A lone arginine, set in a loop just ahead of a short strand, marked one end of a largely nonpolar site on the target, a DUF4279 domain-containing protein from Streptomyces. Every structure and outcome here was computed, and none was measured.

Target sequence: MTTMSRESNAFNSSPEWTSINTSLAVTGAELESSSIERALGLTQATEIQDGASVHHGPGWWTYTVDERCSGDLSEQVSALVHRVKPHLAELKALTAAGYFIQVAISGTVEPNNRLTLSVQSAGQLADLGLPVSFTTLKEGNVPSEDPLSWLD

Starting minibinder, 76 residues: SNPDASFKLRRVKVGGKPAIGLEAYIKGELVKDLSLYFEKEELTDEDIALAHYELFKNMYPEYADDLMEAIEDFLN

Backbone model:
């Protein structure tokens, strides 16, 4: 009898994620944000429509839909997919030029909870043909009260 | 058939609806811990499991066959 199954808790007393962000992320050497924004047709108007923001730094660029404008993961995914899907050919060209492109979903979860995602949203993401990563932060993002929570 | 990858699938409920959770380990590191659910009862466990496969394949194509094998074992 395994006891770890309680972490996959079928009891639905907990919310999923909080502080959810869904982003298109591009990394690569000598990255120019203007080239990516042109490839995606991004303007200030698209950021407002999507509830999204561009962020960038040395070697990285993101277009992030966050909970301030869409508090539901399904809505964030739909907004990002609708923005990105018409430009997959341009993104392919960027990948061929050596950039790594992915969808990154992050959020804060309570201990012992995991992210849930609808099959519809998973299908929308899979249809982009892009890698999708999920990053979770535990509540209280300062070192957890149990530094051995990784269970070694 | 890749010894660097292992998977754990389990049936769970999300908001009273059927769901399948996936934990994926690559080289001993947990790289995915996600549950997928559907809102309509007409979808099957196979539909949910294939959604896991398609999503995982885009990120880790080199381990996708290993996940499909784990899914087949889980569904049987």

The binder's third strand paired with the target's backbone from Leu115 to Val119, beside that arginine, Arg114. Its first helix lay across the target's Val119 to Phe134 stretch. A script chose each mutation and applied it to the parent, the best binder so far. All residues numbered above 100 belong to the target.

## Trial 1: Leu55→Phe

Leu55, in the binder's first helix, rested against the target's Leu125, Val132 and Phe134. The predicted effect of Leu55→Phe on binding was a severe impairment. No reliable bound arrangement emerged, perhaps because the rigid ring was too large for the space leucine filled.

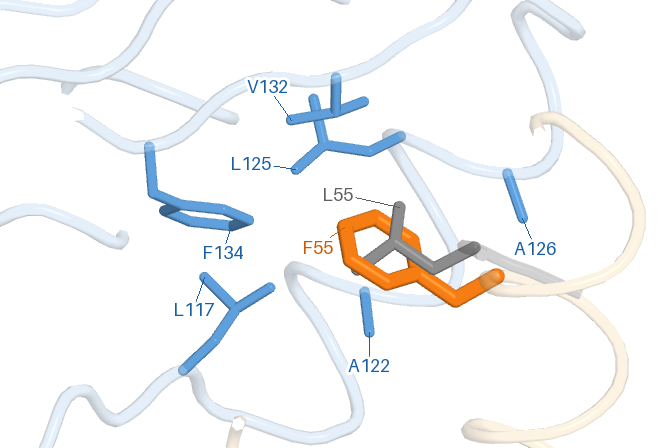
Leu55→Phe near Leu125, Val132 and Phe134, with the old side chain in gray, the new one in orange and target residues in blue. These views use one predicted model apiece and draw its polar contacts as dashes; the text counts only contacts that most of the models share.

## Trial 2: Tyr37→Asn

The binder's Tyr37 lay over the target's Thr116, Leu117 and Ser118, and its backbone hydrogen-bonded to Leu117 and Val119. The bottom line on Tyr37→Asn was far poorer predicted binding. The variant could not be placed with confidence. Asparagine covers less surface and favors strands less than tyrosine, so the pairing may have loosened.

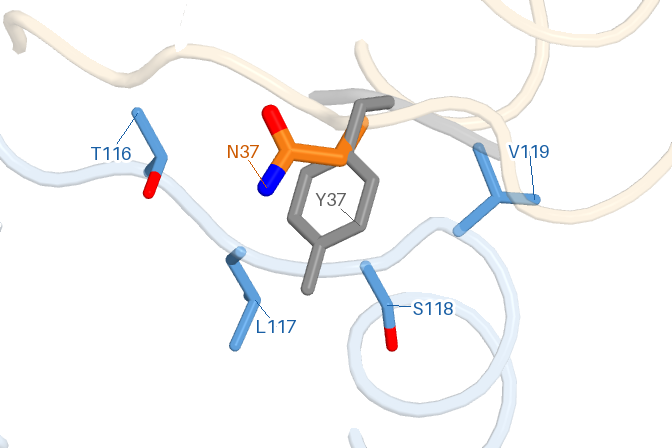
Tyr37→Asn, overlaid on the parent's pose, with target residues Thr116 to Val119.

## Trial 3: Leu34→Ala

On the same binder strand, Leu34 nestled among the target's Leu115, Leu117 and Phe134. The binder bearing Leu34→Ala was predicted to stick far worse than the parent. Its position was uncertain, but a methyl group probably left this hydrophobic cluster underfilled.

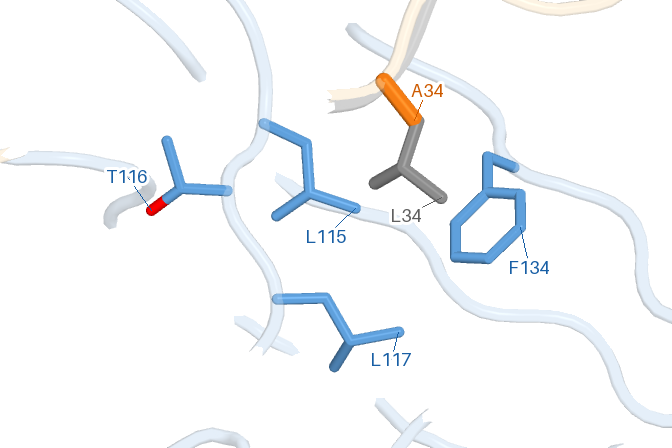
Leu34→Ala, overlaid on the parent's pose, with the target's Leu115, Leu117 and Phe134.

## Trial 4: Leu36→Val

Leu36 reached from the binder's third strand to the target's Leu117 and Ala122. Leu36→Val registered as a large impairment in computed binding. No dependable complex resulted. Valine suits strands well, so its shorter reach was a likelier cause than its backbone preference.

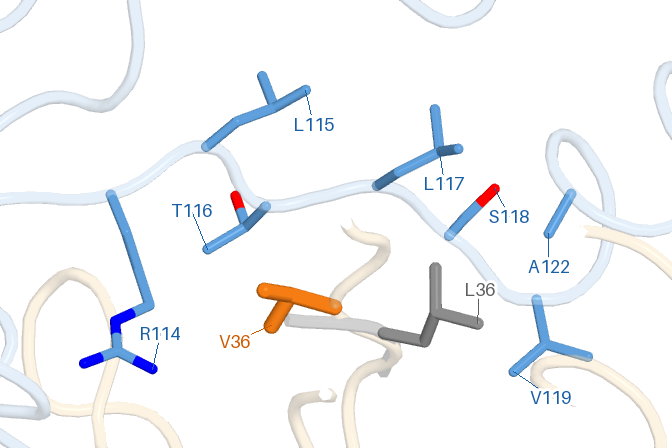
Leu36→Val, superimposed on the parent's pose, near the target's Leu117, Val119 and Ala122.

## Trial 5: Asn58→Lys

From the binder's helix, Asn58 hydrogen-bonded to the backbone of the target's Ala126 and touched Gly129 and Leu130. The verdict on Asn58→Lys was much weaker modelled binding. The new contacts could not be established. A short amide can cap the exposed backbone where a target helix ends, a fit that long, flexible lysine probably missed.

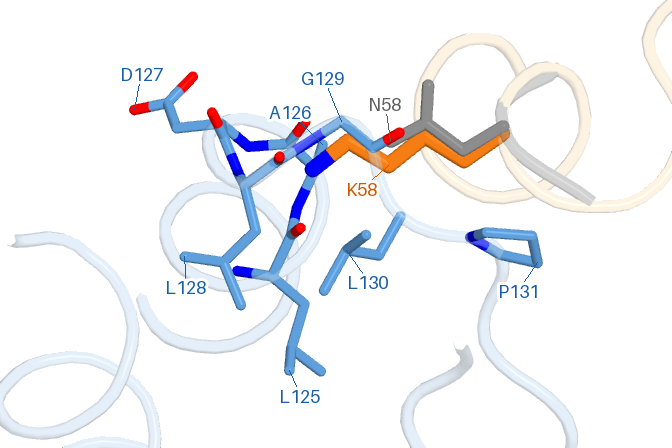
Asn58→Lys, superimposed on the parent's pose, near the target's Ala126, Gly129 and Leu130.

## Trial 6: Leu36→Phe

This mutation put an aromatic ring where the binder's Leu36 had met the target's Leu117 and Ala122. With Leu36→Phe, the binder was expected to hold far less well than the parent. It found no convincing placement. Taken with valine, this suggested a space closely matched to leucine's size and shape.

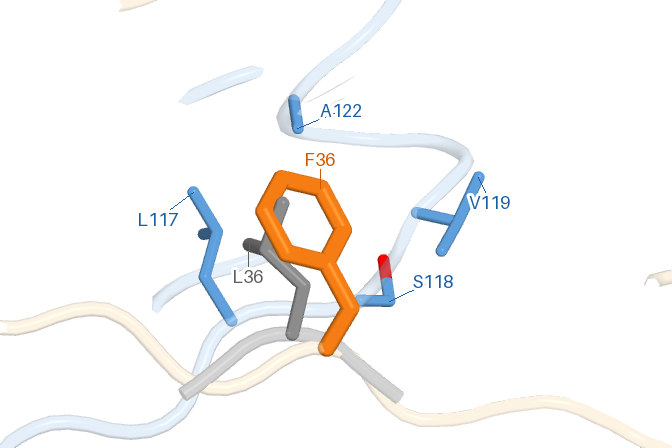
Leu36→Phe, laid onto the parent's pose, with the target's Leu117 and Ala122.

## Trial 7: Ala51→Ile

Ala51, in the binder's helix, only grazed the target's Val119 and Ala122. For Ala51→Ile, the prediction was a heavy impairment. The bound geometry was unresolved. Light contact need not mean spare room, and branched isoleucine may have wedged the helix away from the target.

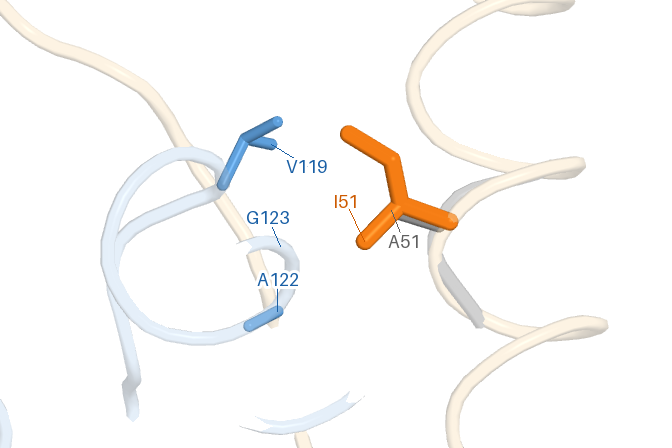
Ala51→Ile, laid onto the parent's pose, with the target's Val119, Ala122 and Gly123.

## Trial 8: Asp33→Ile

Asp33, on the binder's third strand, lay against the target's Arg114 and formed a salt bridge with it. The upshot of Asp33→Ile was far poorer computed binding. No trustworthy pose emerged. A nonpolar side chain presumably deprived the arginine of a polar partner.

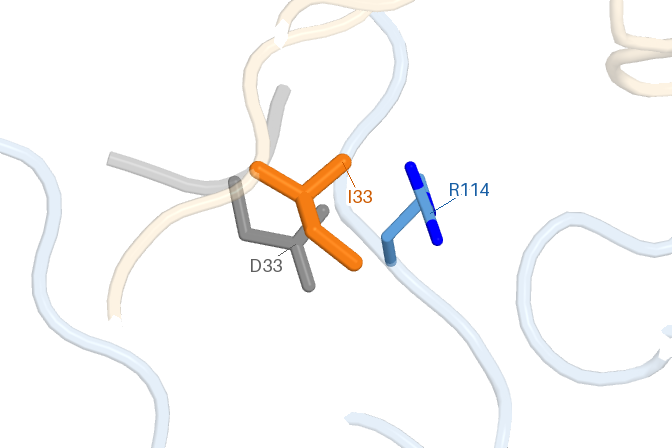
Asp33→Ile, overlaid on the parent's pose, beside the target's Arg114.

## Trial 9: Asn58→Tyr

Tyrosine replaced the binder's Asn58, which had bonded to the target's Ala126 backbone beside Gly129 and Leu130. The binder carrying Asn58→Tyr was predicted to stick much worse than the parent. Its placement was doubtful. Like lysine, tyrosine was probably too long to reproduce the close hydrogen bond.

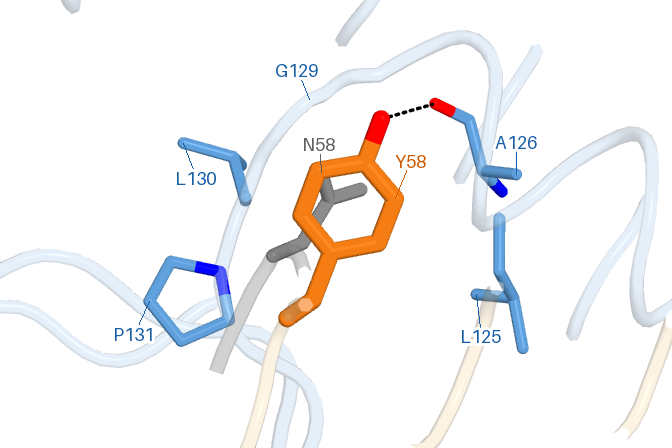
Asn58→Tyr with the target's Ala126, Gly129, Leu130 and Pro131.

## Trial 10: Asp33→Ser

Here the binder's Asp33, the salt-bridge partner of the target's Arg114, became small and neutral. The modelled effect of Asp33→Ser was a major impairment. The complex was too uncertain to read. Polarity alone seemed insufficient, possibly because serine could not reach the arginine.

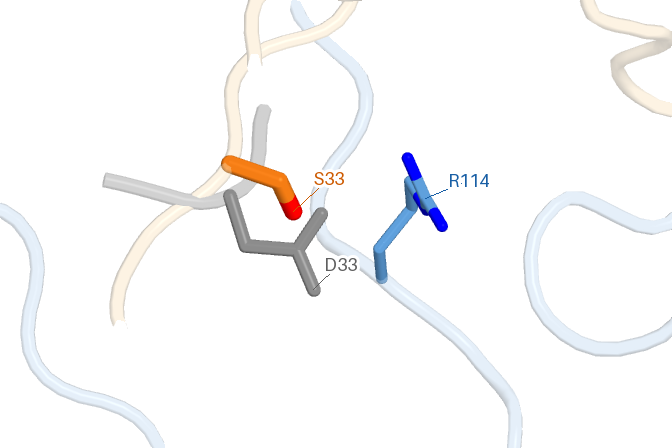
Asp33→Ser, superimposed on the parent's pose, beside the target's Arg114.

## Trial 11: Met59→Val

Met59, in the binder's helix, leaned on Pro131 in a target loop. The bottom line on Met59→Val was much poorer predicted binding. No settled arrangement was found. Valine is shorter than methionine and less comfortable in a helix, and either could have mattered.

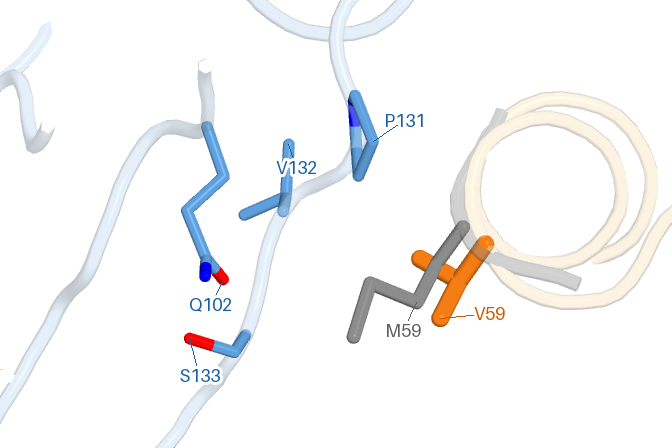
Met59→Val near the target's Pro131, Val132 and Ser133.

## Trial 12: Glu54→Arg

The parent was still the starting design, whose helix residue Glu54 just brushed the target's Ala126. The binder bearing Glu54→Arg was predicted to stick better, and it became the parent. Arg54 packed against Ala126 and formed a salt bridge with the target's Asp127, while the binder's Leu43 gained contact with Val119. Reversing the charge likely turned an unfavorable acidic neighbor into a partner.

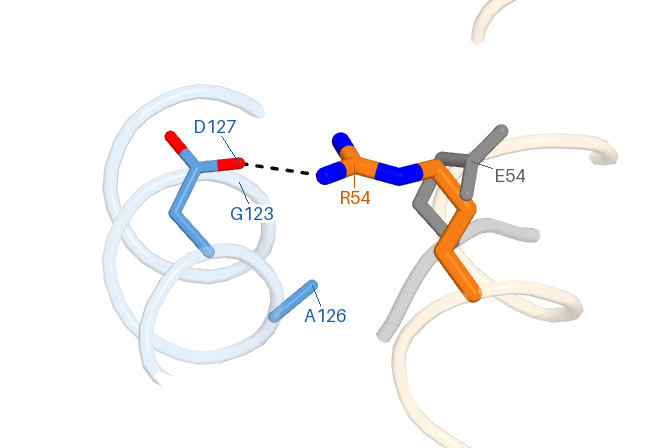
Glu54→Arg with the target's Gly123, Ala126 and Asp127.

## Trial 13: Gly21→Asn

Gly21, on the binder's second strand, had no consistent contact with the target. Gly21→Asn was computed to be an improvement and joined Arg54 in the parent. Asn21 only skimmed the target's Arg114, too little to explain the gain. Replacing a flexible glycine may have steadied the binder's sheet.

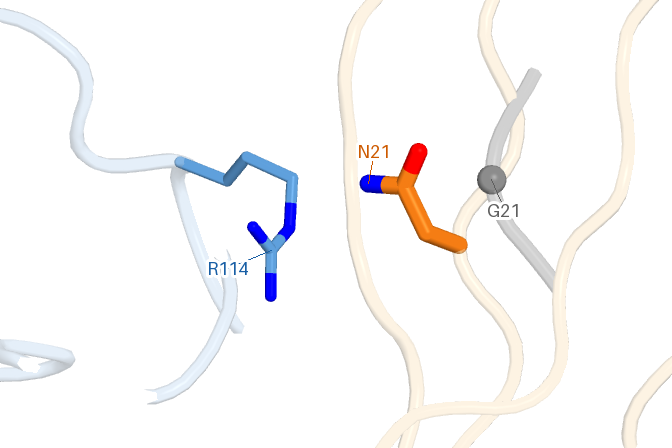
Gly21→Asn near the target's Arg114.

## Trial 14: Asp33→Asn

In this parent, the binder's Asp33 still lay against the target's Arg114, though without a clear salt bridge. The verdict on Asp33→Asn was essentially unchanged predicted binding, so aspartate stayed.

The pose shifted, leaving Asn33 in faint contact with the target's Leu115. The binder's Lys13 gained a backbone hydrogen bond to Arg114, and its Arg10 no longer sat near that like charge. These changes may have offset the lost contact. Isoleucine and serine had been tested on a different parent, so the tolerance could reflect either asparagine's aspartate-like shape or the new background.

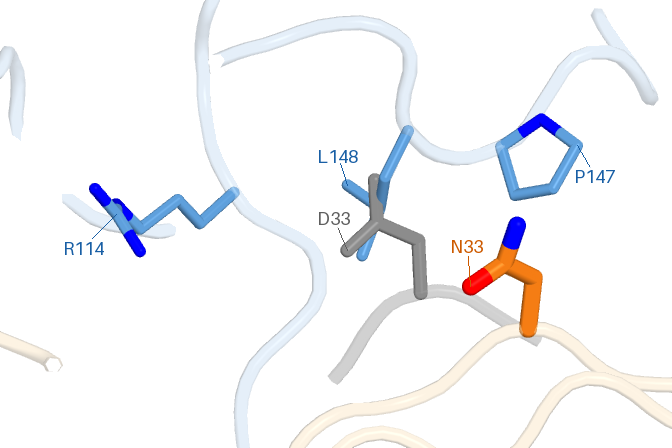
Asp33→Asn with the target's Arg114, Pro147 and Leu148.

## Trial 15: Phe38→Lys

Phe38, in the loop after the binder's third strand, made only glancing contact with the target's Val119. With Phe38→Lys, the binder was expected to hold better than the parent, and the mutation was carried forward.

Lys38 touched Val119 just as lightly. However, the binder's neighboring Glu39 now hydrogen-bonded to the backbone of Val119 and Gln120 and packed against Gln120. Meanwhile Tyr37 lost contact with the target's Thr116, and Leu55 with Phe134. The benefit was probably indirect, with lysine letting the loop present glutamate to the start of a target helix, where exposed backbone amides welcome an acid.

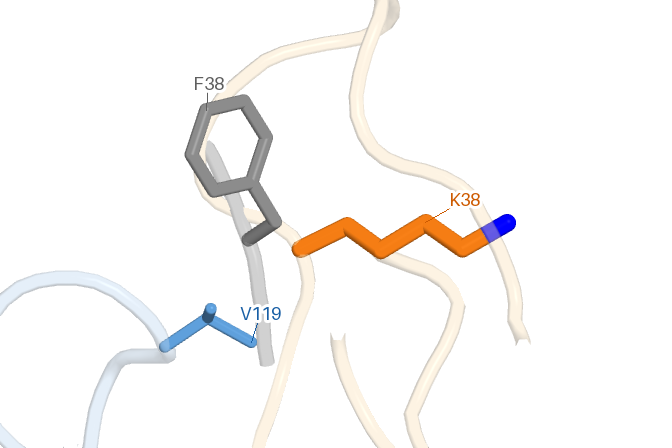
Phe38→Lys beside the target's Val119.

## Trial 16: Ser35→Leu

The binder's Ser35 paired, backbone to backbone, with the target's Leu115 and Leu117. Ser35→Leu came out as a predicted wash, and the parent kept serine. Leu35 preserved those hydrogen bonds and added packing against Arg114 and Thr116, but the binder's Leu34 lost its contact with Thr116. Gain and loss may simply have cancelled.

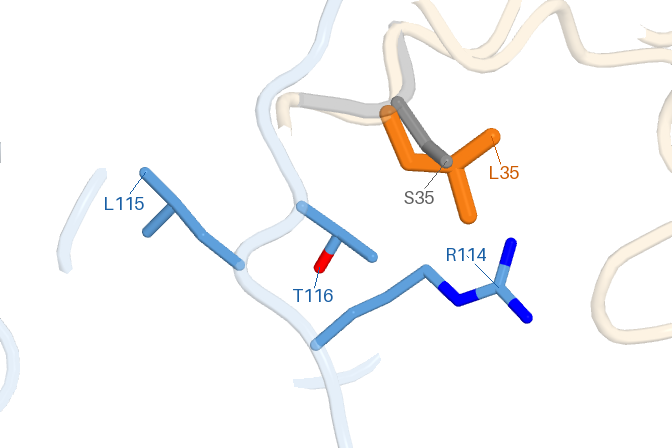
Ser35→Leu with the target's Arg114, Leu115 and Thr116.

## The best design and what the predictions favored

The best design came from trial 15. It combined Gly21→Asn, Phe38→Lys and Glu54→Arg, ranked far above the start in predicted binding, and had a confidently modelled interface.

Final sequence: SNPDASFKLRRVKVGGKPAINLEAYIKGELVKDLSLYKEKEELTDEDIALAHYRLFKNMYPEYADDLMEAIEDFLN

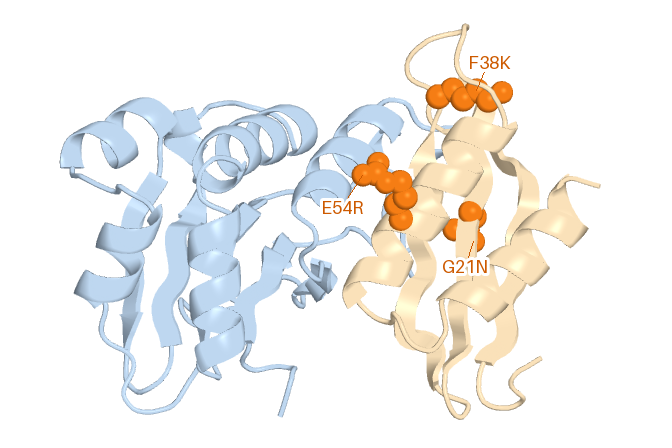
The whole final complex, with the target in pale blue, the binder in pale orange and the side chains that differ from the start as orange spheres.

The predictions favored a binder strand paired with the target's Leu115 to Val119 through the backbone of positions 35 and 37, with leucines at 34 and 36 and tyrosine at 37. Position 35 accepted serine or leucine. On the binder's helix, they favored a small Ala51, an aliphatic Leu55, a long, flexible Met59 and the short amide of Asn58 against the target's Ala126 backbone.

The gains came around this core: arginine at binder position 54 facing the target's Asp127, asparagine at 21, and lysine at 38 with Glu39 reaching the target's backbone. Near the target's Arg114, position 33 did best with aspartate or, in the later parent, asparagine. The changes to avoid were isoleucine or serine at 33, added bulk at 36, 51, 55 or 58, and shorter side chains at 34, 36, 37 or 59.